The target is the tRNA threonylcarbamoyladenosine biosynthesis protein TsaE.

Target sequence: MLPKTGVEPLVIRGECQILLPSLETWQIILPDASSTLQLGEDLTRTCVCPAILLLDGNLGAGKTTCVQGIARAAGITGPVTSPTFALIQEYPEGDPALVHIDLYRLAPEAVRELWLEEFWEQQVLVAIEWAERLRYLPEDYLRLQLQFWDPEGRRAMFEATGPRSAAWLARLARHYC

Starting minibinder sequence: RRRVRFPFGATFEIDDEEFMRYLEKQEELMEEYGVEPYDPDDYEVMQELIEFMREMQEERRRR

Structure prediction before any mutation:
Amino acid sequence: MLPKTGVEPLVIRGECQILLPSLETWQIILPDASSTLQLGEDLTRTCVCPAILLLDGNLGAGKTTCVQGIARAAGITGPVTSPTFALIQEYPEGDPALVHIDLYRLAPEAVRELWLEEFWEQQVLVAIEWAERLRYLPEDYLRLQLQFWDPEGRRAMFEATGPRSAAWLARLARHYC
Amino acid sequence: RRRVRFPFGATFEIDDEEFMRYLEKQEELMEEYGVEPYDPDDYEVMQELIEFMREMQEERRRR
Repeated sequence: MLPKTGVEPLVIRGECQILLPSLETWQIILPDASSTLQLGEDLTRTCVCPAILLLDGNLGAGKTTCVQGIARAAGITGPVTSPTFALIQEYPEGDPALVHIDLYRLAPEAVRELWLEEFWEQQVLVAIEWAERLRYLPEDYLRLQLQFWDPEGRRAMFEATGPRSAAWLARLARHYC
Repeated sequence: RRRVRFPFGATFEIDDEEFMRYLEKQEELMEEYGVEPYDPDDYEVMQELIEFMREMQEERRRR
């Protein structure tokens, strides 16, 4: 028997109403930037805080566009950009409150000095771009990897790492049935 | 309104107008220094941005 590989959920014929309590992996094709933005909105609408999202992907893969959707659904109306040199932006006015972290410009050995673990248990949604820089990972997070997909789309690949993220992913995937 | 945090403990609370000024200053410094991702000079840009933020906060306090 081949091991389960975490292959993306297939289109479920006649089973879209089946309630899945948890889901460990899932993927979807995003045909354009608008669909990446919508994915971010849906992530916010389905999360239960504390919630941690790790965003991986090459430069230009859509990570910040996804966070803009996250912020929009949280009711954040000001400009939302990657924090870049300002490594952490906190939006306490959001519902949920949002913490947006971008580790792009930080050498790995310097990440410890950010005290990022302070956020893990707060009642916020934490979105971390360039999360591979993290030396110290939280116990339960949802990972989203964005890849370029021919011709103008992206492939979004999700991996849940604990019971909270697995339940979150299941709720999210139901939006796409 | 938002809180912005840099490495080494520099933290600022700024409104949307102040954030737009920060973004403009960031773009100016990146062009001036010729900064690319992972450019070794990023630390210098970061330090100048922190100083800019401090001055902007002092400006607000004096109003």

All structures and outcomes described here are computational predictions, not measurements.

Trial 1 introduces R5I, L23M, E36S and D42N into the binder, and the set is predicted to be tolerated, with no gain over the starting design, which remains the reference. In the binder's first strand, I5 keeps the backbone hydrogen bonds to target L87 and I88 but gives up salt bridges to target E90 and E118. Binder M23 reaches target P79 and T81, N42 replaces a salt bridge to target R105 with a hydrogen bond, and S36 stays peripheral. Strand pairing uses the main chain, which may explain why it survives the loss of arginine.

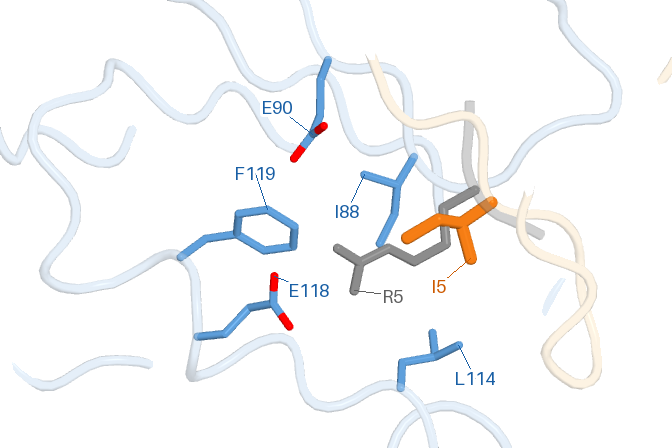
Binder mutation R5I near target I88, E90 and E118, with the old side chain in gray, the new one in orange and target residues in blue. Dashes in these pictures mark polar contacts in a single prediction; the description keeps to bonds found in a majority of the models.

Trial 2 combines V4R, F8M, D42N and M46A, which are predicted to be severely damaging. In the reference, binder V4 rests against target A86 and binder D42 pairs with target R105, while F8 and M46 only graze the target. The variant cannot be placed reliably. Since D42N is tolerated in trial 1, suspicion falls on the others, perhaps the long, charged arginine at a small nonpolar contact.

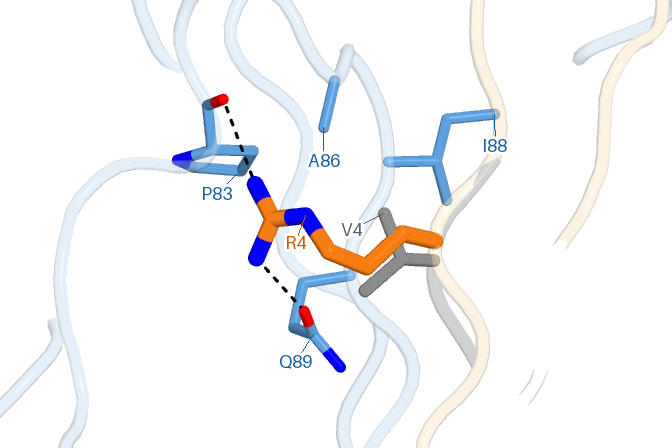
Binder mutation V4R with target P83, A86, I88 and Q89.

In trial 3, Q26M, M30L and E36V come out behind in the prediction. Q26 and M30, in the binder's first helix, originally lie against target F85, and Q26 also hydrogen-bonds to target T84; binder E36 only skims target R105. Methionine cannot reproduce the hydrogen bonding of an amide, a plausible cost, although the variant yields no dependable structure to check.

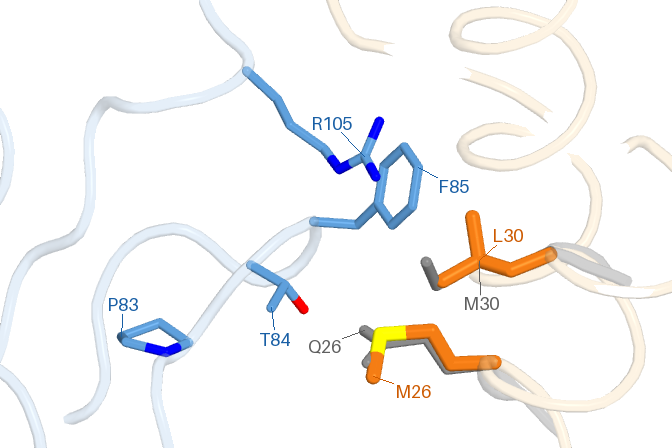
Binder mutations Q26M and M30L beside target T84 and F85.

Trial 4 makes the single mutation F19W, predicted to be harmless but no improvement, so it is not kept. From the binder's first helix, either ring contacts target P79 and Q89. The site appears to have room for the larger indole, which finds no new partner here.

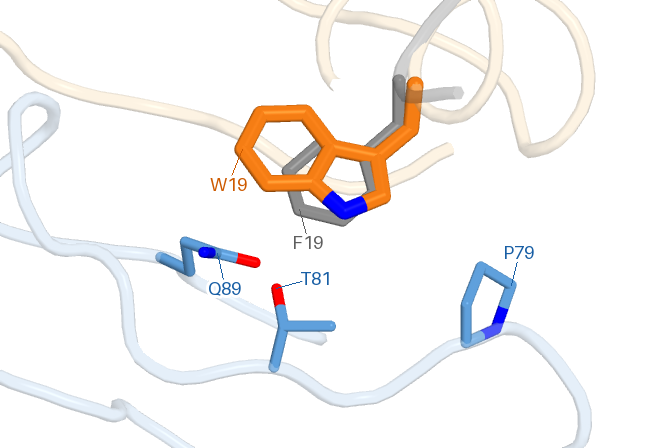
Binder mutation F19W with target P79, T81 and Q89.

Trial 5 tests F8R, V35L and D42W, which together are predicted to destabilize the complex. Binder loop residues F8 and V35 have only marginal contacts in the reference, whereas D42, in the second helix, touches target F85 and forms a salt bridge with target R105. Tryptophan removes that charge pair, but without a reliable model of the variant the loss cannot be assigned to any one mutation.

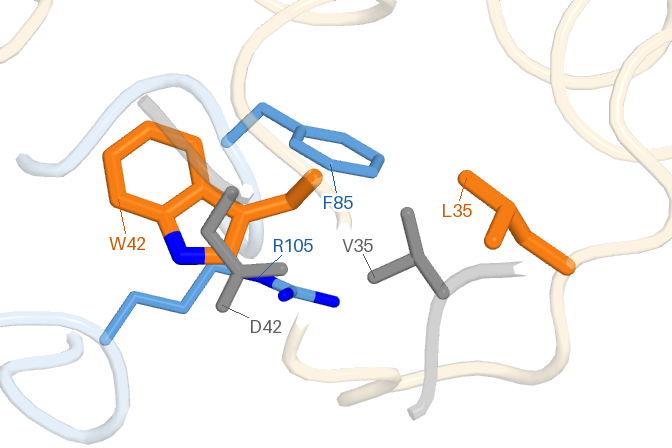
Binder mutations D42W and V35L near target F85 and R105.

The mutations of trial 6, R2E, D16S, M30I and Y38F, are predicted to be harmful. In the reference, binder R2 hydrogen-bonds to target Q89, Y91 and the P79 backbone, while binder D16, M30 and Y38 meet target P79, F85 and Y104, respectively. The variant's placement is uncertain. Glutamate cannot donate hydrogen bonds as arginine does, making R2E a reasonable suspect.

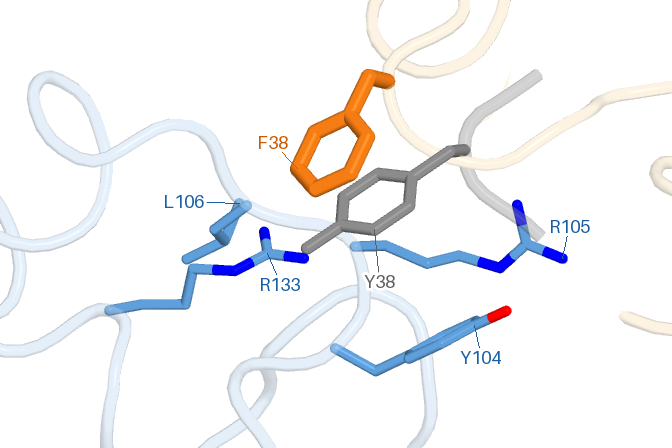
Binder mutation Y38F with target Y104, R105, L106 and R133.

Trial 7 introduces F19D alone, and it is predicted to destabilize the complex greatly. The ring that lies against target P79 and Q89 gives way to a short carboxylate, and no convincing bound arrangement emerges. The likely reason is lost nonpolar surface, compounded by the cost of burying a charge.

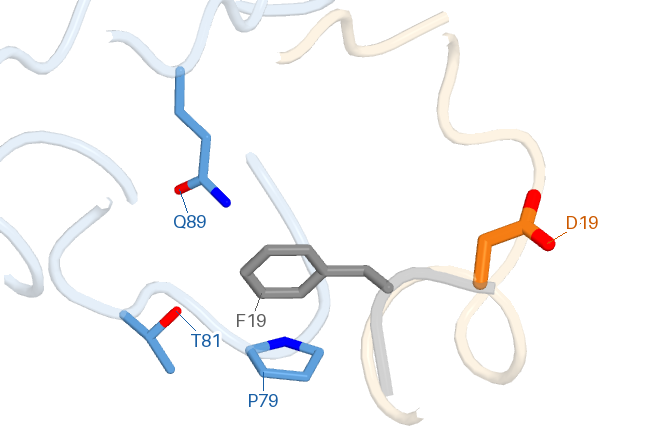
Binder mutation F19D with target P79, T81 and Q89.

Trial 8 brings together R1M, M30A, Y38K and V45A, and the combination is predicted to be helpful, becoming the new reference. Binder M1 remains peripheral, and K38 loses the tyrosine's contact with target Y104. Beside target F85, binder A45 stays in contact while A30 recedes. Elsewhere, binder R2 trades its hydrogen bonds to target P79 and Y91 for one to the T77 backbone and a salt bridge with E93, and binder P7 reaches target L106. Smaller side chains may let the binder settle differently, but the mutated residues' own contacts do not explain the gain.

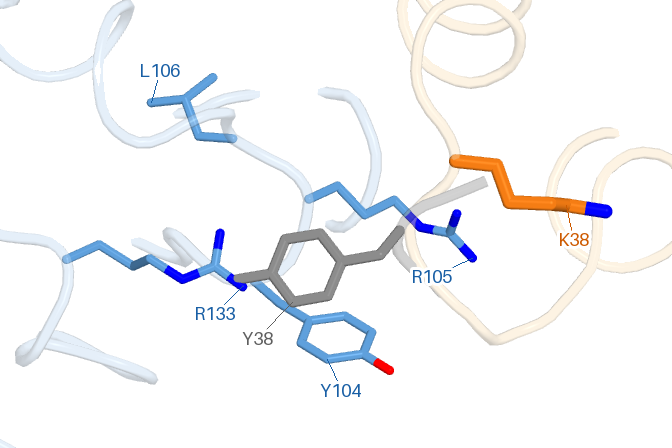
Binder mutation Y38K with target Y104, R105, L106 and R133.

With R3E, F6W, F19E and V35I, trial 9 comes out far behind in the prediction. In the reference, binder R3 forms a salt bridge with target E90, F6 covers target F85 and A86, F19 meets target Q89 and Y91, and the V35 backbone bonds to target R105. No trustworthy complex is obtained for the variant. R3E would set like charges together, and F19E echoes the acidic substitution of trial 7, so either could contribute.

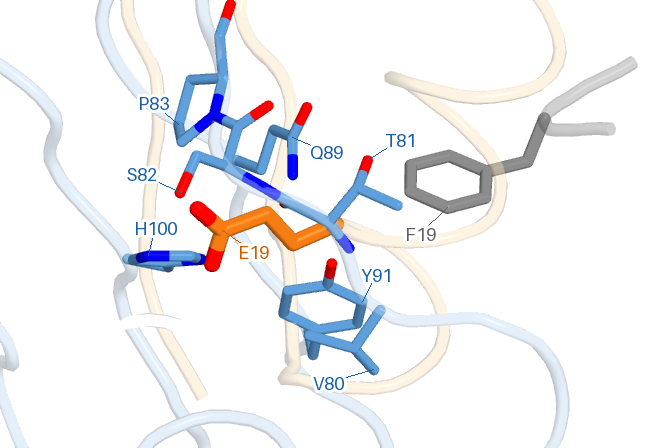
Binder mutation F19E near target Q89 and Y91, with the variant overlaid on the earlier design's pose.

Trial 10 applies F6Y, Q26Y and L29I, a set predicted to be highly damaging. Binder F6 and L29 flank target F85 in the reference, and binder Q26 hydrogen-bonds to the target backbone at S82 and F85. A bulky tyrosine may not fit where glutamine reaches into this loop, although the variant has no reliable placement and the mutations are not separated.

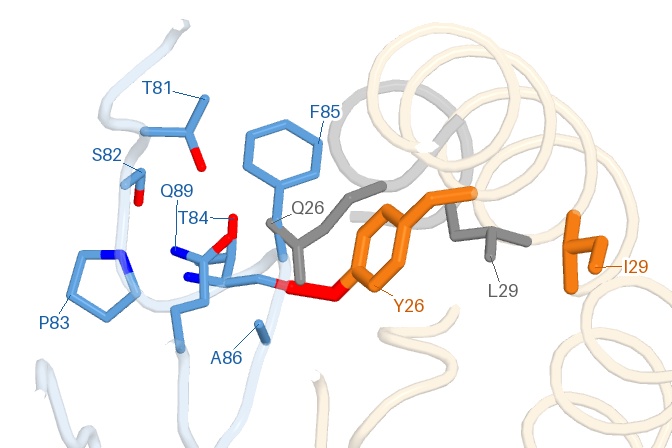
Binder mutations Q26Y and L29I near target S82, T84 and F85.

Trial 11 returns to F19W, which is now predicted to stabilize the complex and is carried forward. Binder W19 contacts target Q89 and Y91, as phenylalanine does in this reference; binder F8 gains contact with target E113, and binder P7 leaves target L106. Unlike in trial 4, position 19 already faces target Y91, so the broader ring may cover this surface better. The value of a mutation evidently depends on its background.

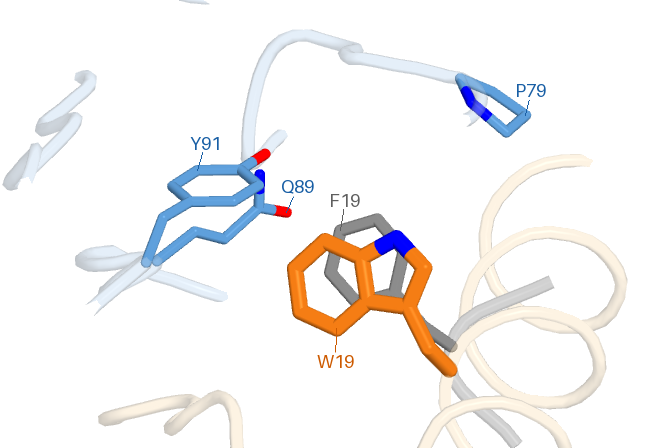
Binder mutation F19W with target P79, Q89 and Y91.

In trial 12, V35A is predicted to be tolerated, leaving the reference unchanged. This binder loop position loses its backbone hydrogen bond to target R105, while binder Q26 rearranges its bonds along the target's P83–F85 segment. Neither the valine side chain nor the lost bond appears essential.

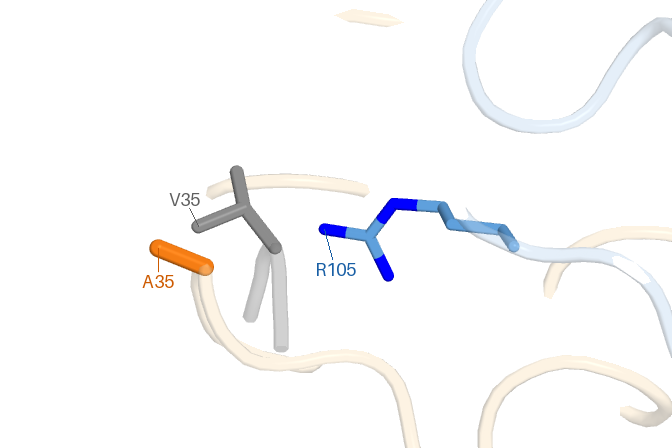
Binder mutation V35A beside target R105.

Trial 13 combines R2E, L23I and E36Y and is predicted to be very harmful. Binder position 2 loses its hydrogen bond to the target T77 backbone, its contact with Y91 and its salt bridge with E93. Binder I23 adds target T81, and Y36 spreads across target L59, T84, Y104 and W130, yet these additions do not rescue the design. A carboxylate near the target's acidic E90 and E93 is the likeliest problem, consistent with trial 6, though R2E is not isolated in either.

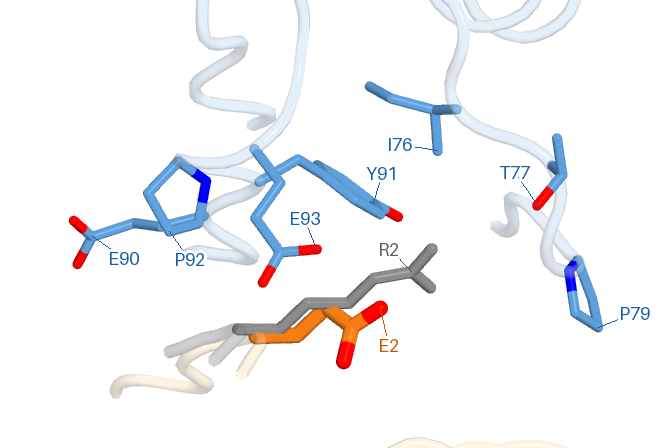
Binder mutation R2E with target T77, E90, Y91 and E93.

Trial 14 introduces R5T, L23V and D42W, which are predicted to be advantageous and enter the reference. Binder T5, a residue type well suited to strands, gives up the salt bridges to target E90 and E118 but pairs with the backbone of both L87 and I88. Binder V23 retains target P79. Where D42 only brushes target R105 in the preceding reference, W42 lies against target F85 and R105 and hydrogen-bonds to the T84 backbone. An indole offers both a broad face and an NH donor, which may account for the gain. D42W also appears in the losing trial 5, however, so any benefit seems to depend on the surrounding sequence.

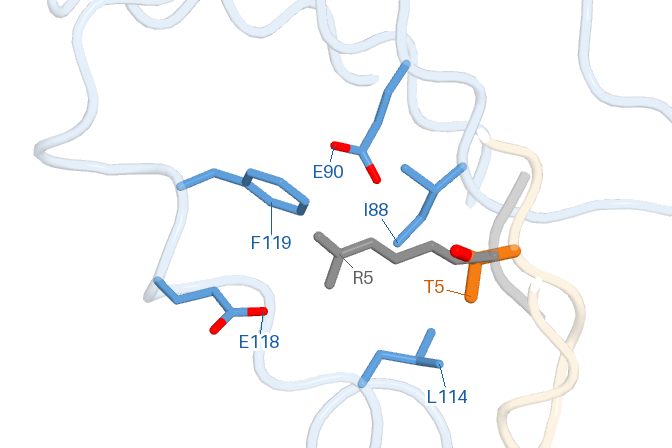
Binder mutation R5T with target I88, E90, E118 and F119.

Trial 15 tests M20L, Q26V, P37Q and L49D, and the prediction puts it far behind the reference. Binder V26 loses the hydrogen bonds to target T81, S82 and T84, Q37 withdraws from target R105, and D49 places a charge against target F85; L20 keeps target P79. The binder also shifts, and its R2 loses target T77 and E93. Both the missing amide and the carboxylate beside an aromatic ring are plausible causes.

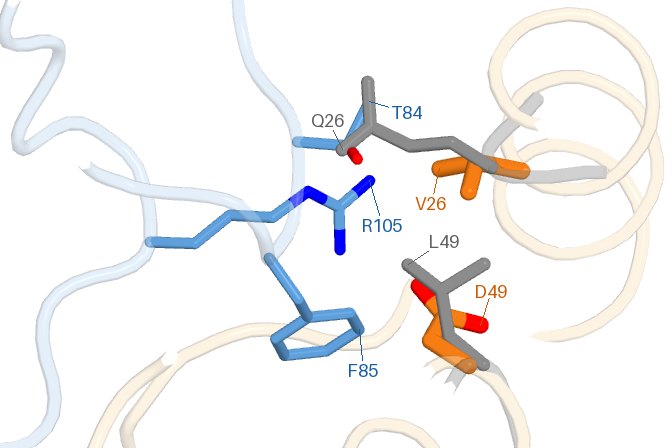
Binder mutations Q26V and L49D near target T84, F85 and R105, with the old binder overlaid on the new pose.

In trial 16, R2K, V35A and Q57I are predicted to be harmless, without an advantage that would replace the reference. Binder K2 preserves the arginine's contacts with target T77, Y91 and E93, suggesting that a long, positive side chain is what this site requires. Binder A35 is marginal to the interface, and position 57 has no consistent target partner before or after.

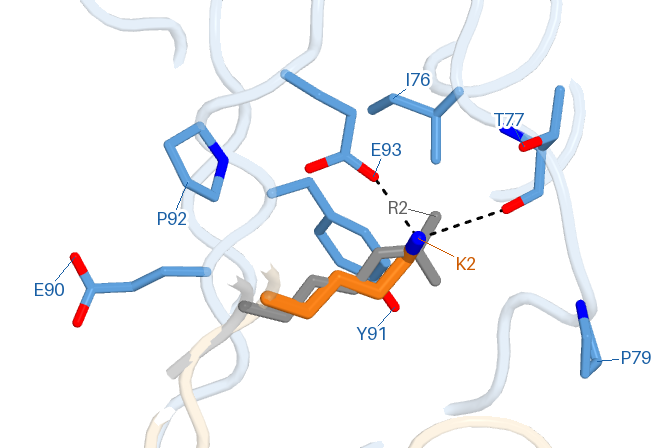
Binder mutation R2K with target T77, Y91 and E93.

Trial 17 makes L29G, E36A and W42F, which are predicted to be damaging. Binder G29 nearly loses contact with target F85, and A36 drops faint contacts with target Y104 and R105. Binder F42 still meets target F85 and R105 but has no side-chain donor for the T84 backbone. The cost may come from that missing bond, from reduced packing, or from glycine weakening the first helix.

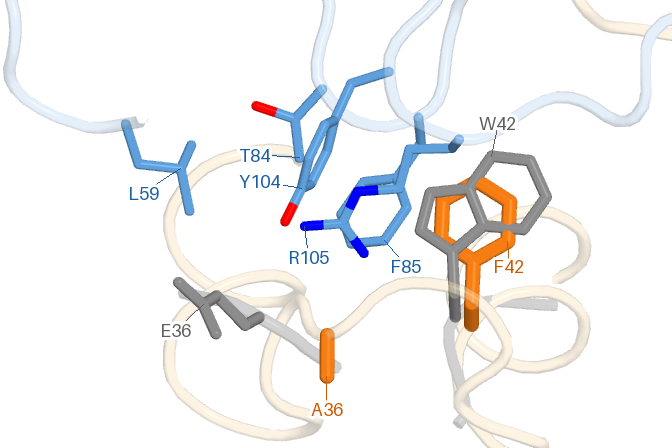
Binder mutations W42F and E36A near target T84, F85, Y104 and R105.

The best design overall is that of trial 14, which comes out far ahead of the start in the prediction and carries R1M, R5T, F19W, L23V, M30A, Y38K, D42W and V45A.

Final sequence: MRRVTFPFGATFEIDDEEWMRYVEKQEELAEEYGVEPKDPDWYEAMQELIEFMREMQEERRRR

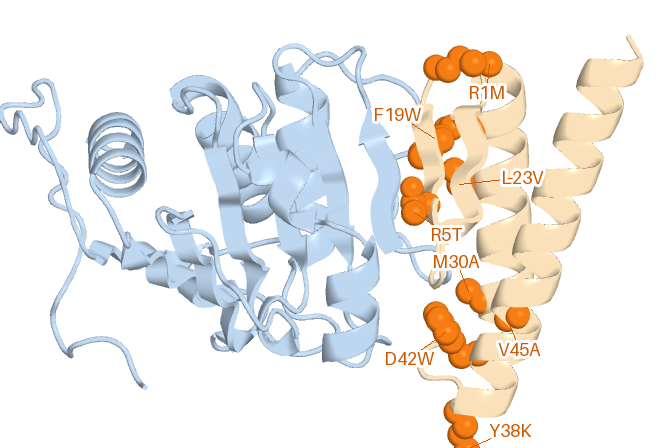
The final complex, with the target in pale blue, the binder in pale orange and side chains that differ from the start as orange spheres.

The predictions favor a binder whose first strand pairs with target L87, I88 and E90 through the backbone at positions 3 and 5. Position 5 accepts threonine or isoleucine, whereas positive side chains appear preferred at position 2 (arginine or lysine, facing target E93) and position 3 (arginine, facing target E90). In the first helix, they favor a large aromatic residue at 19, best tryptophan in the later background, against target P79, Q89 and Y91, and glutamine at 26 to hydrogen-bond with the target's T81–T84 loop. Target F85 is best surrounded by nonpolar binder residues, here F6, L29, A30, W42, A45, M46 and L49, with alanine sufficient at 30 and 45 and W42 also reaching target T84 and R105. Binder positions 35 and 57 appear more permissive.

The clearest change to avoid is an acidic residue at binder position 19. On the weaker evidence of combined mutations, the predictions also disfavor acidic residues at 2, 3 and 49, arginine at 4, glycine at 29, and replacement of Q26 with methionine, tyrosine or valine.